# Mutating a nanobody against a bacterial selenoprotein B

The target is bacterial selenoprotein B of the glycine/betaine/sarcosine/D-proline reductase family.

Target sequence: MALSRKCVPFTPFDRELAKSSIAIVTAGGVHMKEQEPFNIADELGDLTFRIIPPDVDSKNLMVTHHHYDHSDADHDINVVFPIDVLRDLVEEGFVGGVARKHVGYMGYTMQLKAMYEGTAPEIANEIDRGSRADAVVLTGG

Starting nanobody, numbered sequentially along the chain: QLQLVESGGGLVQAGGSMRLSCAASRNIRLYVMGWHRQAPGKQRELVAKILTDTTSYADSVKGRFTISRDNTKNTVYLQMNSLKVEDTAVYYCAAEDLSTGRDYWGQGTQVTVSS

Structure prediction before any mutation:
């Protein structure tokens, strides 16, 4: 006889999500149209990121990236940066809030050590600093 | 605005060494710092860049040039050894803001390598 203890994680997201502030971090090259585009001409990739405010109009977002097919994201940014979906979930009471900072970066680089030791920790610091995000949604390109 | 001022350029014989400095008007910790060069009639090209302690170099200078920085002095250096005539160029210090991608450039310093 096998007694299976259900080791399914507690579903904290149903309750914890309703009290949680969520940040979006995307590797999909997302930025506001008025922000500097990522440098797609540099073979080594772009080590920089952009901070996206919680009240951004999704129509003011765009993708600059050359290492994935982003035609779907060009039509609907929510495919890689689901800000409107997040707002709907907050309005419906399933999520507690939209965090104060969100991040887009170009997830392609030949400089992996610099990304790991420089860029990624600073992205994390920006998400932690002043936003009090309780969870992060990570998306790719 | 971040201001960058290069110094240390001049005339040097082939095989010689030279060190360039770039003084920044404020803390450089959160910038991708770099050196670029432009030879007469050519496009500006990346020579070296540094973020935190991680460096990268153009193939043409690997093993001969070393980029470094001193955050307490807000200064970036380019140590150039085993200089060749083809290293002759105007050298520019550049900074790229990690969180905005905005570029800042110095005025440039001439390096001339004579045979």
């Amino acid at each position: 006889m096998a007694l299976s203890r259900k080791c399914v994680p507690f579903t904290p997201f149903d309750r914890e999500l309703a009290k949680s502030s969520i940040a979006i971090v995307t590797a999909g090259g997302v930025h506001m149209k008025e922000q500097e585009p990522f440098n797609i001409a540099d073979e080594l990739g772009d080590l920089t990121f952009r901070i996206i405010p919680p009240d951004v109009d999704s129509k003011n977002l765009m993708v600059t990236h050359h290492h994935y097919d982003h035609s779907d994201a060009d039509h609907d940014i929510n495919v890689v940066f689901p800000i409107d979906v997040l707002r709907d979930l907050v309005e419906e009471g399933f999520v507690g809030g939209v965090a104060r900072k969100h991040v887009g970066y170009m997830g392609y680089t030949m400089q992996l050590k610099a990304m790991y030791e420089g860029t990624a920790p600073e992205i994390a610091n920006e998400i932690d600093r002043g936003s009090r995000a309780d969870a992060v949604v990570l998306t790719g390109g | 605005q971040l201001q960058l001022v290069e110094s240390g350029g001049g005339l040097v014989q082939a095989g010689g060494s030279m060190r360039l400095s770039c003084a920044a008007s404020r803390n450089i910790r959160l910038y991708v710092m770099g050196w670029h060069r432009q030879a007469p009639g050519k496009q500006r090209e990346l020579v070296a860049k540094i973020l935190t302690d991680t460096t990268s170099y153009a193939d043409s200078v690997k093993g001969r040039f070393t980029i470094s920085r001193d955050n307490t002095k807000n200064t970036v250096y380019l140590q150039m050894n085993s200089l060749k005539v083809e290293d002759t160029a105007v050298y520019y210090c550049a900074a790229e803001d990690l969180s905005t991608g905005r570029d800042y450039w110095g005025q440039g310093t001439q390096v001339t390598v004579s045979s």

All structures and binding effects here are computed, and none has been measured.

## CDR3 and the target strand

Round 1 tries Leu98Asn/Thr100Lys. Binder Leu98 rests against target Thr48, Phe49 and Glu122 and pairs its backbone with that of Phe49, while binder Thr100 makes a backbone hydrogen bond to target Arg50. The modelled interface deteriorates sharply, and the variant cannot be placed reliably. Lost hydrophobic packing or the long lysine could be responsible.

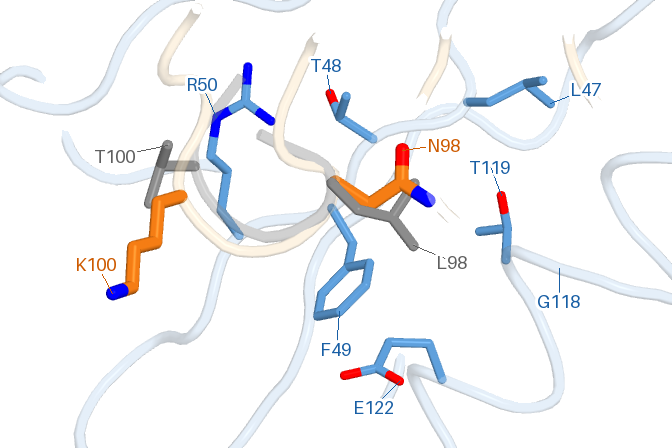
Leu98Asn/Thr100Lys near target Phe49, Arg50 and Glu122, with old side chains gray, new ones orange and target residues blue. Only one of the repeated predictions is pictured each time, with dashes for its possible hydrogen bonds; the text counts only contacts that most of the models share.

Round 2 makes Val32Ile/Asp97Gln/Thr100Ser. Val32 contacts target Leu47, Asp97 grazes target Thr48, and Thr100 bonds to target Arg50. The variant is superior by the score and becomes the parent. Those contacts persist, and Ser100 adds a backbone-to-backbone hydrogen bond with target Phe49, although binder Leu51 loses its packing against target Gly118. Better backbone pairing plausibly helps, but no mutation is tested alone.

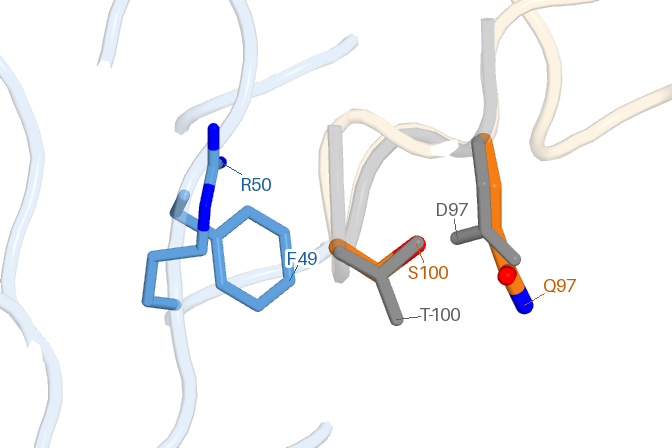
Thr100Ser and Asp97Gln with target Phe49 and Arg50.

In round 3, Ser100Tyr replaces the serine that bonds to target Phe49 and Arg50. It is strongly disfavored by the calculation. The tyrosine lies against target Glu36, Thr48 and Arg50, and both backbone bonds are absent from this model. A position so close to the target backbone probably suits a small side chain.

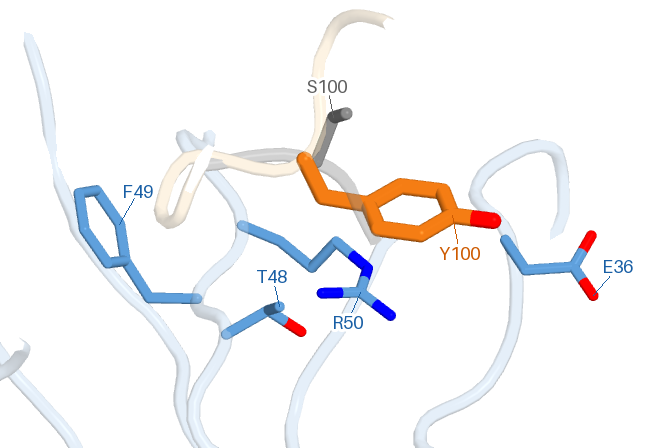
Ser100Tyr beside target Glu36, Thr48, Phe49 and Arg50.

## CDR2 and CDR3 together

Round 4 combines Lys49Tyr/Thr52Arg/Glu96Asn/Gly101Phe. Lys49 forms a salt bridge with target Asp42, and Glu96 touches target Thr48 near the like-charged Asp46. Thr52 brushes target Glu117 and Gly118, as Gly101 does target Glu36, Thr48 and Arg50. The result is far inferior by the score, with no dependable binding geometry. Three larger side chains may crowd the interface.

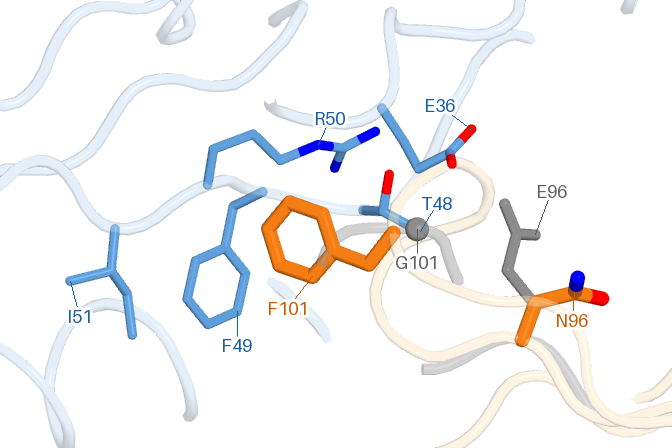
Gly101Phe and Glu96Asn, overlaid on the parent's pose, near target Glu36, Thr48 and Arg50.

Round 5 tests Arg29Gln/Lys49Phe/Ser99Gly/Arg102Asn. Arg29 skims target Glu122, Lys49 pairs with target Asp42, Ser99 sits against target Phe49, and Arg102 has no stable contact. The calculation heavily disfavors the set and finds no convincing placement. An aromatic at binder position 49 is again a suspect, though glycine might also loosen CDR3.

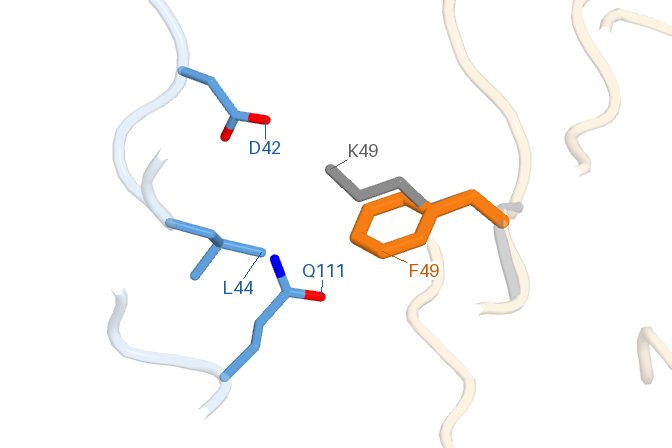
Lys49Phe, overlaid on the parent's pose, with target Asp42, Leu44 and Gln111.

Round 6 is Ser56Ala, at a residue that only lightly touches target Leu44 and Gln111 in this parent. The score is essentially unchanged, and the parent stays. Alanine keeps the same faint contacts, suggesting that the hydroxyl contributes little.

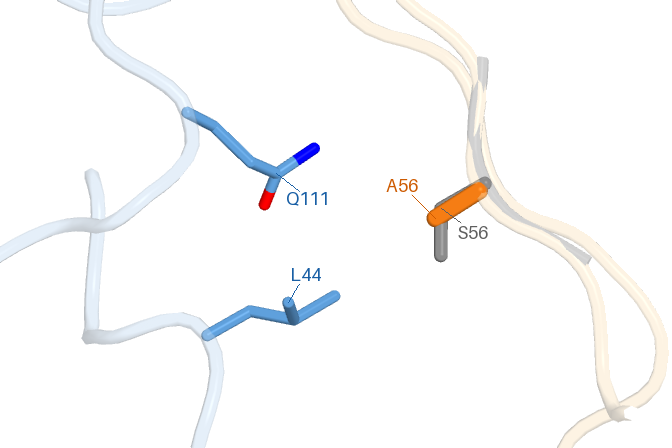
Ser56Ala beside target Leu44 and Gln111.

Round 7 pairs Thr52Lys/Ser100Tyr. Thr52 just reaches target Glu117 and Gly118, while Ser100 makes its two backbone bonds. The modelled interface deteriorates greatly. Yet Lys52 packs against target Gly118 and forms a salt bridge with target Glu122, other CDR2 contacts appear, and Tyr100 keeps both bonds this time. The contacts do not explain the result. Tyrosine is the likelier cause given round 3, so its cost seems to go beyond broken hydrogen bonds.

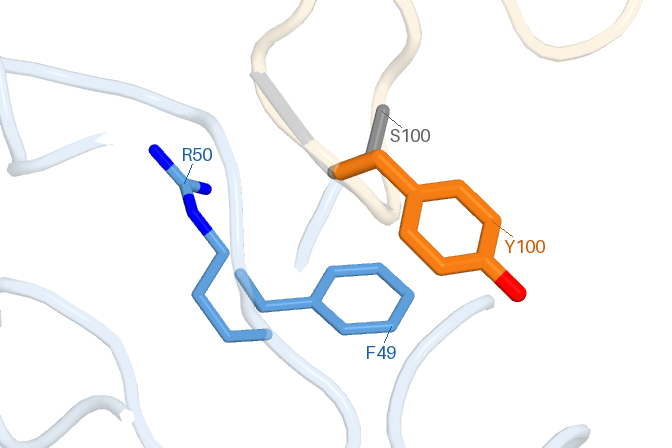
Ser100Tyr with target Phe49 and Arg50.

Round 8 introduces Thr52Phe/Thr54Gly/Glu96Ser/Leu98Ile. Thr52 grazes the target helix, Thr54 rests on its Ala114, Glu96 lies near target Asp46 and Thr48, and Leu98 contacts target Phe49 and Glu122. The variant scores about level with the parent and is not kept. Ile98 preserves leucine's packing and backbone bond, so another aliphatic residue appears acceptable there. Phe52 covers target Glu117 and Gly118, and binder Lys49 gains a hydrogen bond to target Gln111, while Gly54 and Ser96 make little or no contact. Gains and losses may cancel.

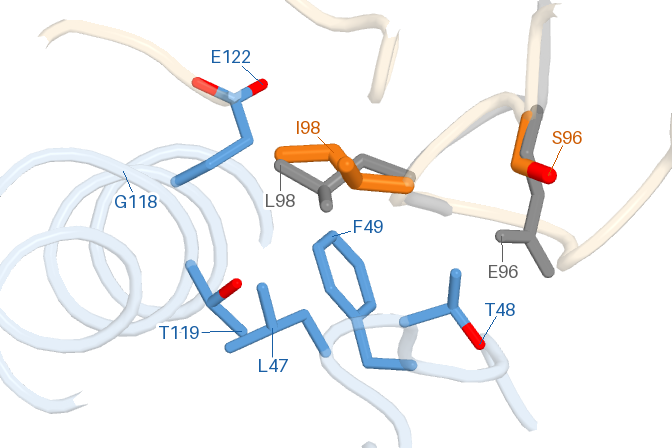
Leu98Ile and Glu96Ser near target Thr48, Phe49 and Glu122.

Round 9 isolates Lys49Tyr, changing the partner of target Asp42. By the score it is far inferior, and no reliable complex emerges. This mutation alone could therefore account for round 4. Together with the phenylalanine in round 5, it suggests that a rigid ring fits poorly here, without showing that the salt bridge is needed.

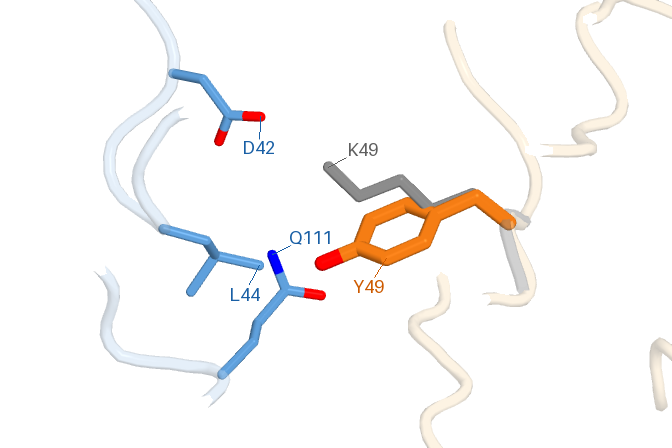
Lys49Tyr, overlaid on the parent's pose, near target Asp42, Leu44 and Gln111.

Round 10 makes Thr55Ser/Glu96Thr. Thr55 has no persistent contact, whereas Glu96 leans on target Thr48 close to Asp46. The modelled interface improves, and both mutations carry forward. Ser55 still has no steady partner, and Thr96 only brushes target Thr48. Relief of repulsion between two carboxylates is a likely reason, although the mutations are not separated and removing the same charge in round 8 brings no net gain.

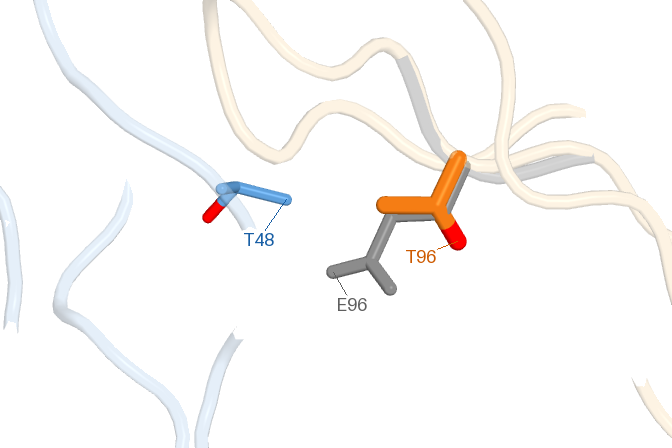
Glu96Thr beside target Thr48.

## Along the target helix and strand

Round 11 tries Thr52Ile/Thr54Pro/Ser56Ala/Asp103Lys. Thr52 skims target Glu117 and Gly118, Thr54 contacts target Ala114, Ser56 grazes target Leu44 and Gln111, and Asp103 has no stable partner. The calculation favors this set, which becomes the parent. Ile52 now packs against target Glu117 and Pro54 against target Lys113, while the other two positions gain no contacts. Nonpolar side chains can lie along the carbon stems of these charged helix residues, and proline may stiffen CDR2, but the credit belongs to the set.

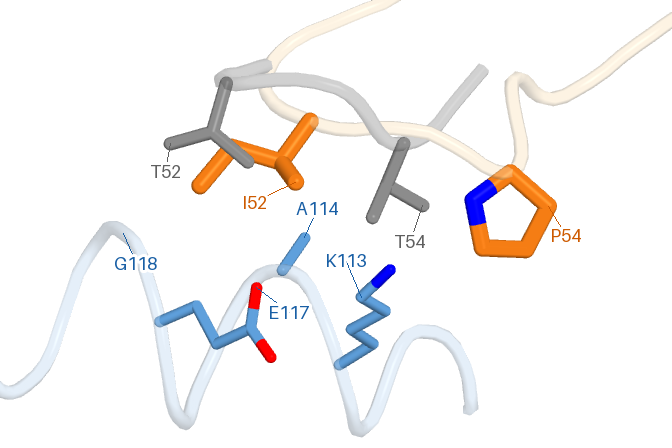
Thr54Pro and Thr52Ile with target Lys113, Ala114, Glu117 and Gly118.

In round 12, Leu30Asn/Ser99Phe changes residues resting on target Glu122 and Phe49, respectively. The pair is inferior by the score. Both contacts survive, and Phe99 also reaches target Ile51, so the contacts offer no clear explanation. Asparagine may be a poorer packing partner than leucine, or the ring may strain CDR3.

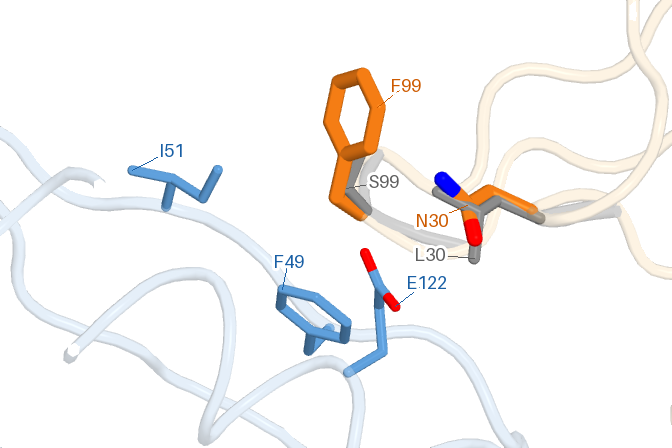
Ser99Phe and Leu30Asn near target Phe49, Ile51 and Glu122.

Round 13 tests Thr96Arg/Ser99Arg, where Thr96 lightly touches target Thr48 and Ser99 lies against target Phe49. The calculation shows no real preference, so the parent remains. Arg96 forms a salt bridge with target Asp46 but approaches target Arg50, and Arg99 forms one with target Glu126 but approaches target Lys101. On a surface of mixed charge, each attraction is probably offset by repulsion.

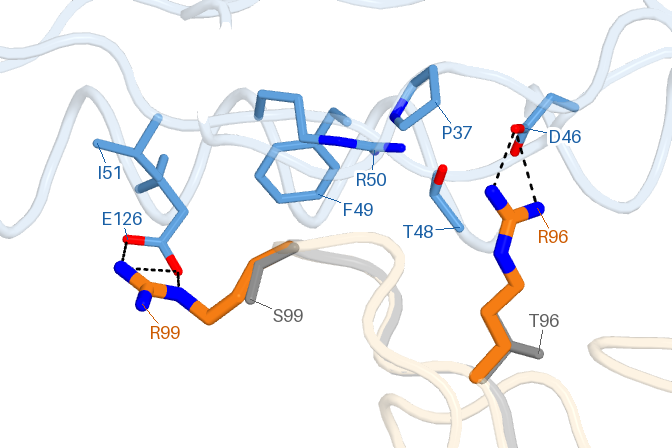
Ser99Arg and Thr96Arg among target Asp46, Phe49, Arg50 and Glu126.

## The target loops around Leu47 and Gln111

Round 14 makes Lys49Asn, replacing the lysine that pairs with target Asp42. The modelled interface improves, making this the new parent. Asn49 only grazes target Leu44 and Gln111, but its neighbors change partners. Binder Asp53 gains a salt bridge with target Lys113, albeit near the like-charged Glu117, and binder Ser55 hydrogen-bonds to target Gln111. Meanwhile binder Leu51 and Pro54 lose their packing against target Leu47 and Lys113, respectively. The original salt bridge is thus dispensable in the model, and a smaller residue may let CDR2 settle more favorably.

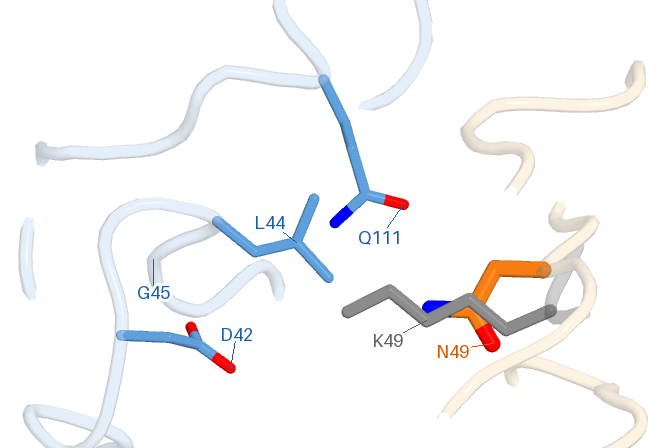
Lys49Asn with target Asp42, Leu44, Gly45 and Gln111.

Round 15 combines Ile32Asn/Ser55His/Gly101Trp. Ile32 contacts target Leu47, Ser55 bonds to target Gln111, and Gly101 brushes target Glu36 and Thr48 through Arg50. The variant is strongly disfavored by the calculation and has no trustworthy placement. Asparagine could spoil a hydrophobic contact, histidine could disrupt the hydrogen bond, or tryptophan could crowd the strand.

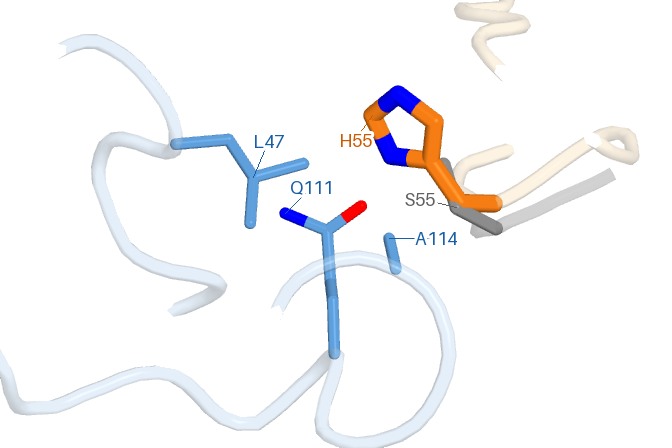
Ser55His near target Leu47, Gln111 and Ala114.

## What the target wants from a binder

The best design is the round 14 parent, far superior to the start by the score and with a confidently predicted interface. It carries Val32Ile/Lys49Asn/Thr52Ile/Thr54Pro/Thr55Ser/Ser56Ala/Glu96Thr/Asp97Gln/Thr100Ser/Asp103Lys.

Final sequence: QLQLVESGGGLVQAGGSMRLSCAASRNIRLYIMGWHRQAPGKQRELVANILIDPSAYADSVKGRFTISRDNTKNTVYLQMNSLKVEDTAVYYCAATQLSSGRKYWGQGTQVTVSS

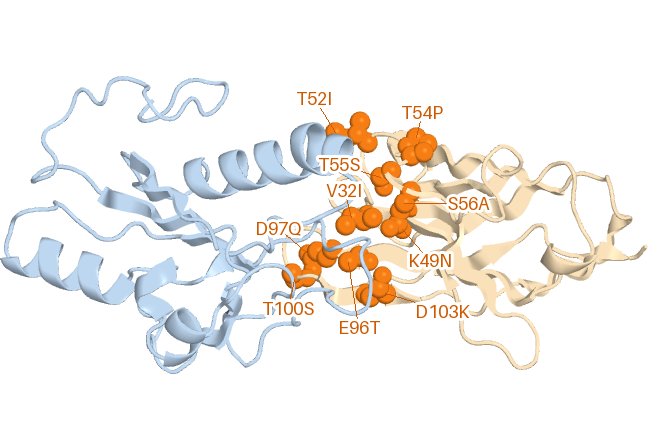
The final complex, with the target pale blue, the binder pale orange and side chains that differ from the start as orange spheres.

The predictions favor a CDR3 that makes backbone hydrogen bonds with target Phe49 and Arg50, using an aliphatic residue at binder position 98 and serine at 100. Serine suits position 99, and neutral threonine appears preferable to glutamate at 96. In CDR1, the favored designs keep hydrophobic Leu30 and Ile32 against target Glu122 and Leu47.

In CDR2, they favor a compact polar residue at 49, with nonpolar Leu51 and Ile52 on the target helix around Ala114 and Gly118. Binder Asp53 and Ser55 supply polar links to target Lys113 and Gln111.

The clearest things to avoid are tyrosines at binder positions 49 and 100. Aromatics at 99 or 101, phenylalanine at 49, and asparagine at 30, 32 or 98 also look unfavorable, though only combined mutations test them. Extra salt bridges alone are a poor guide to predicted binding on this surface.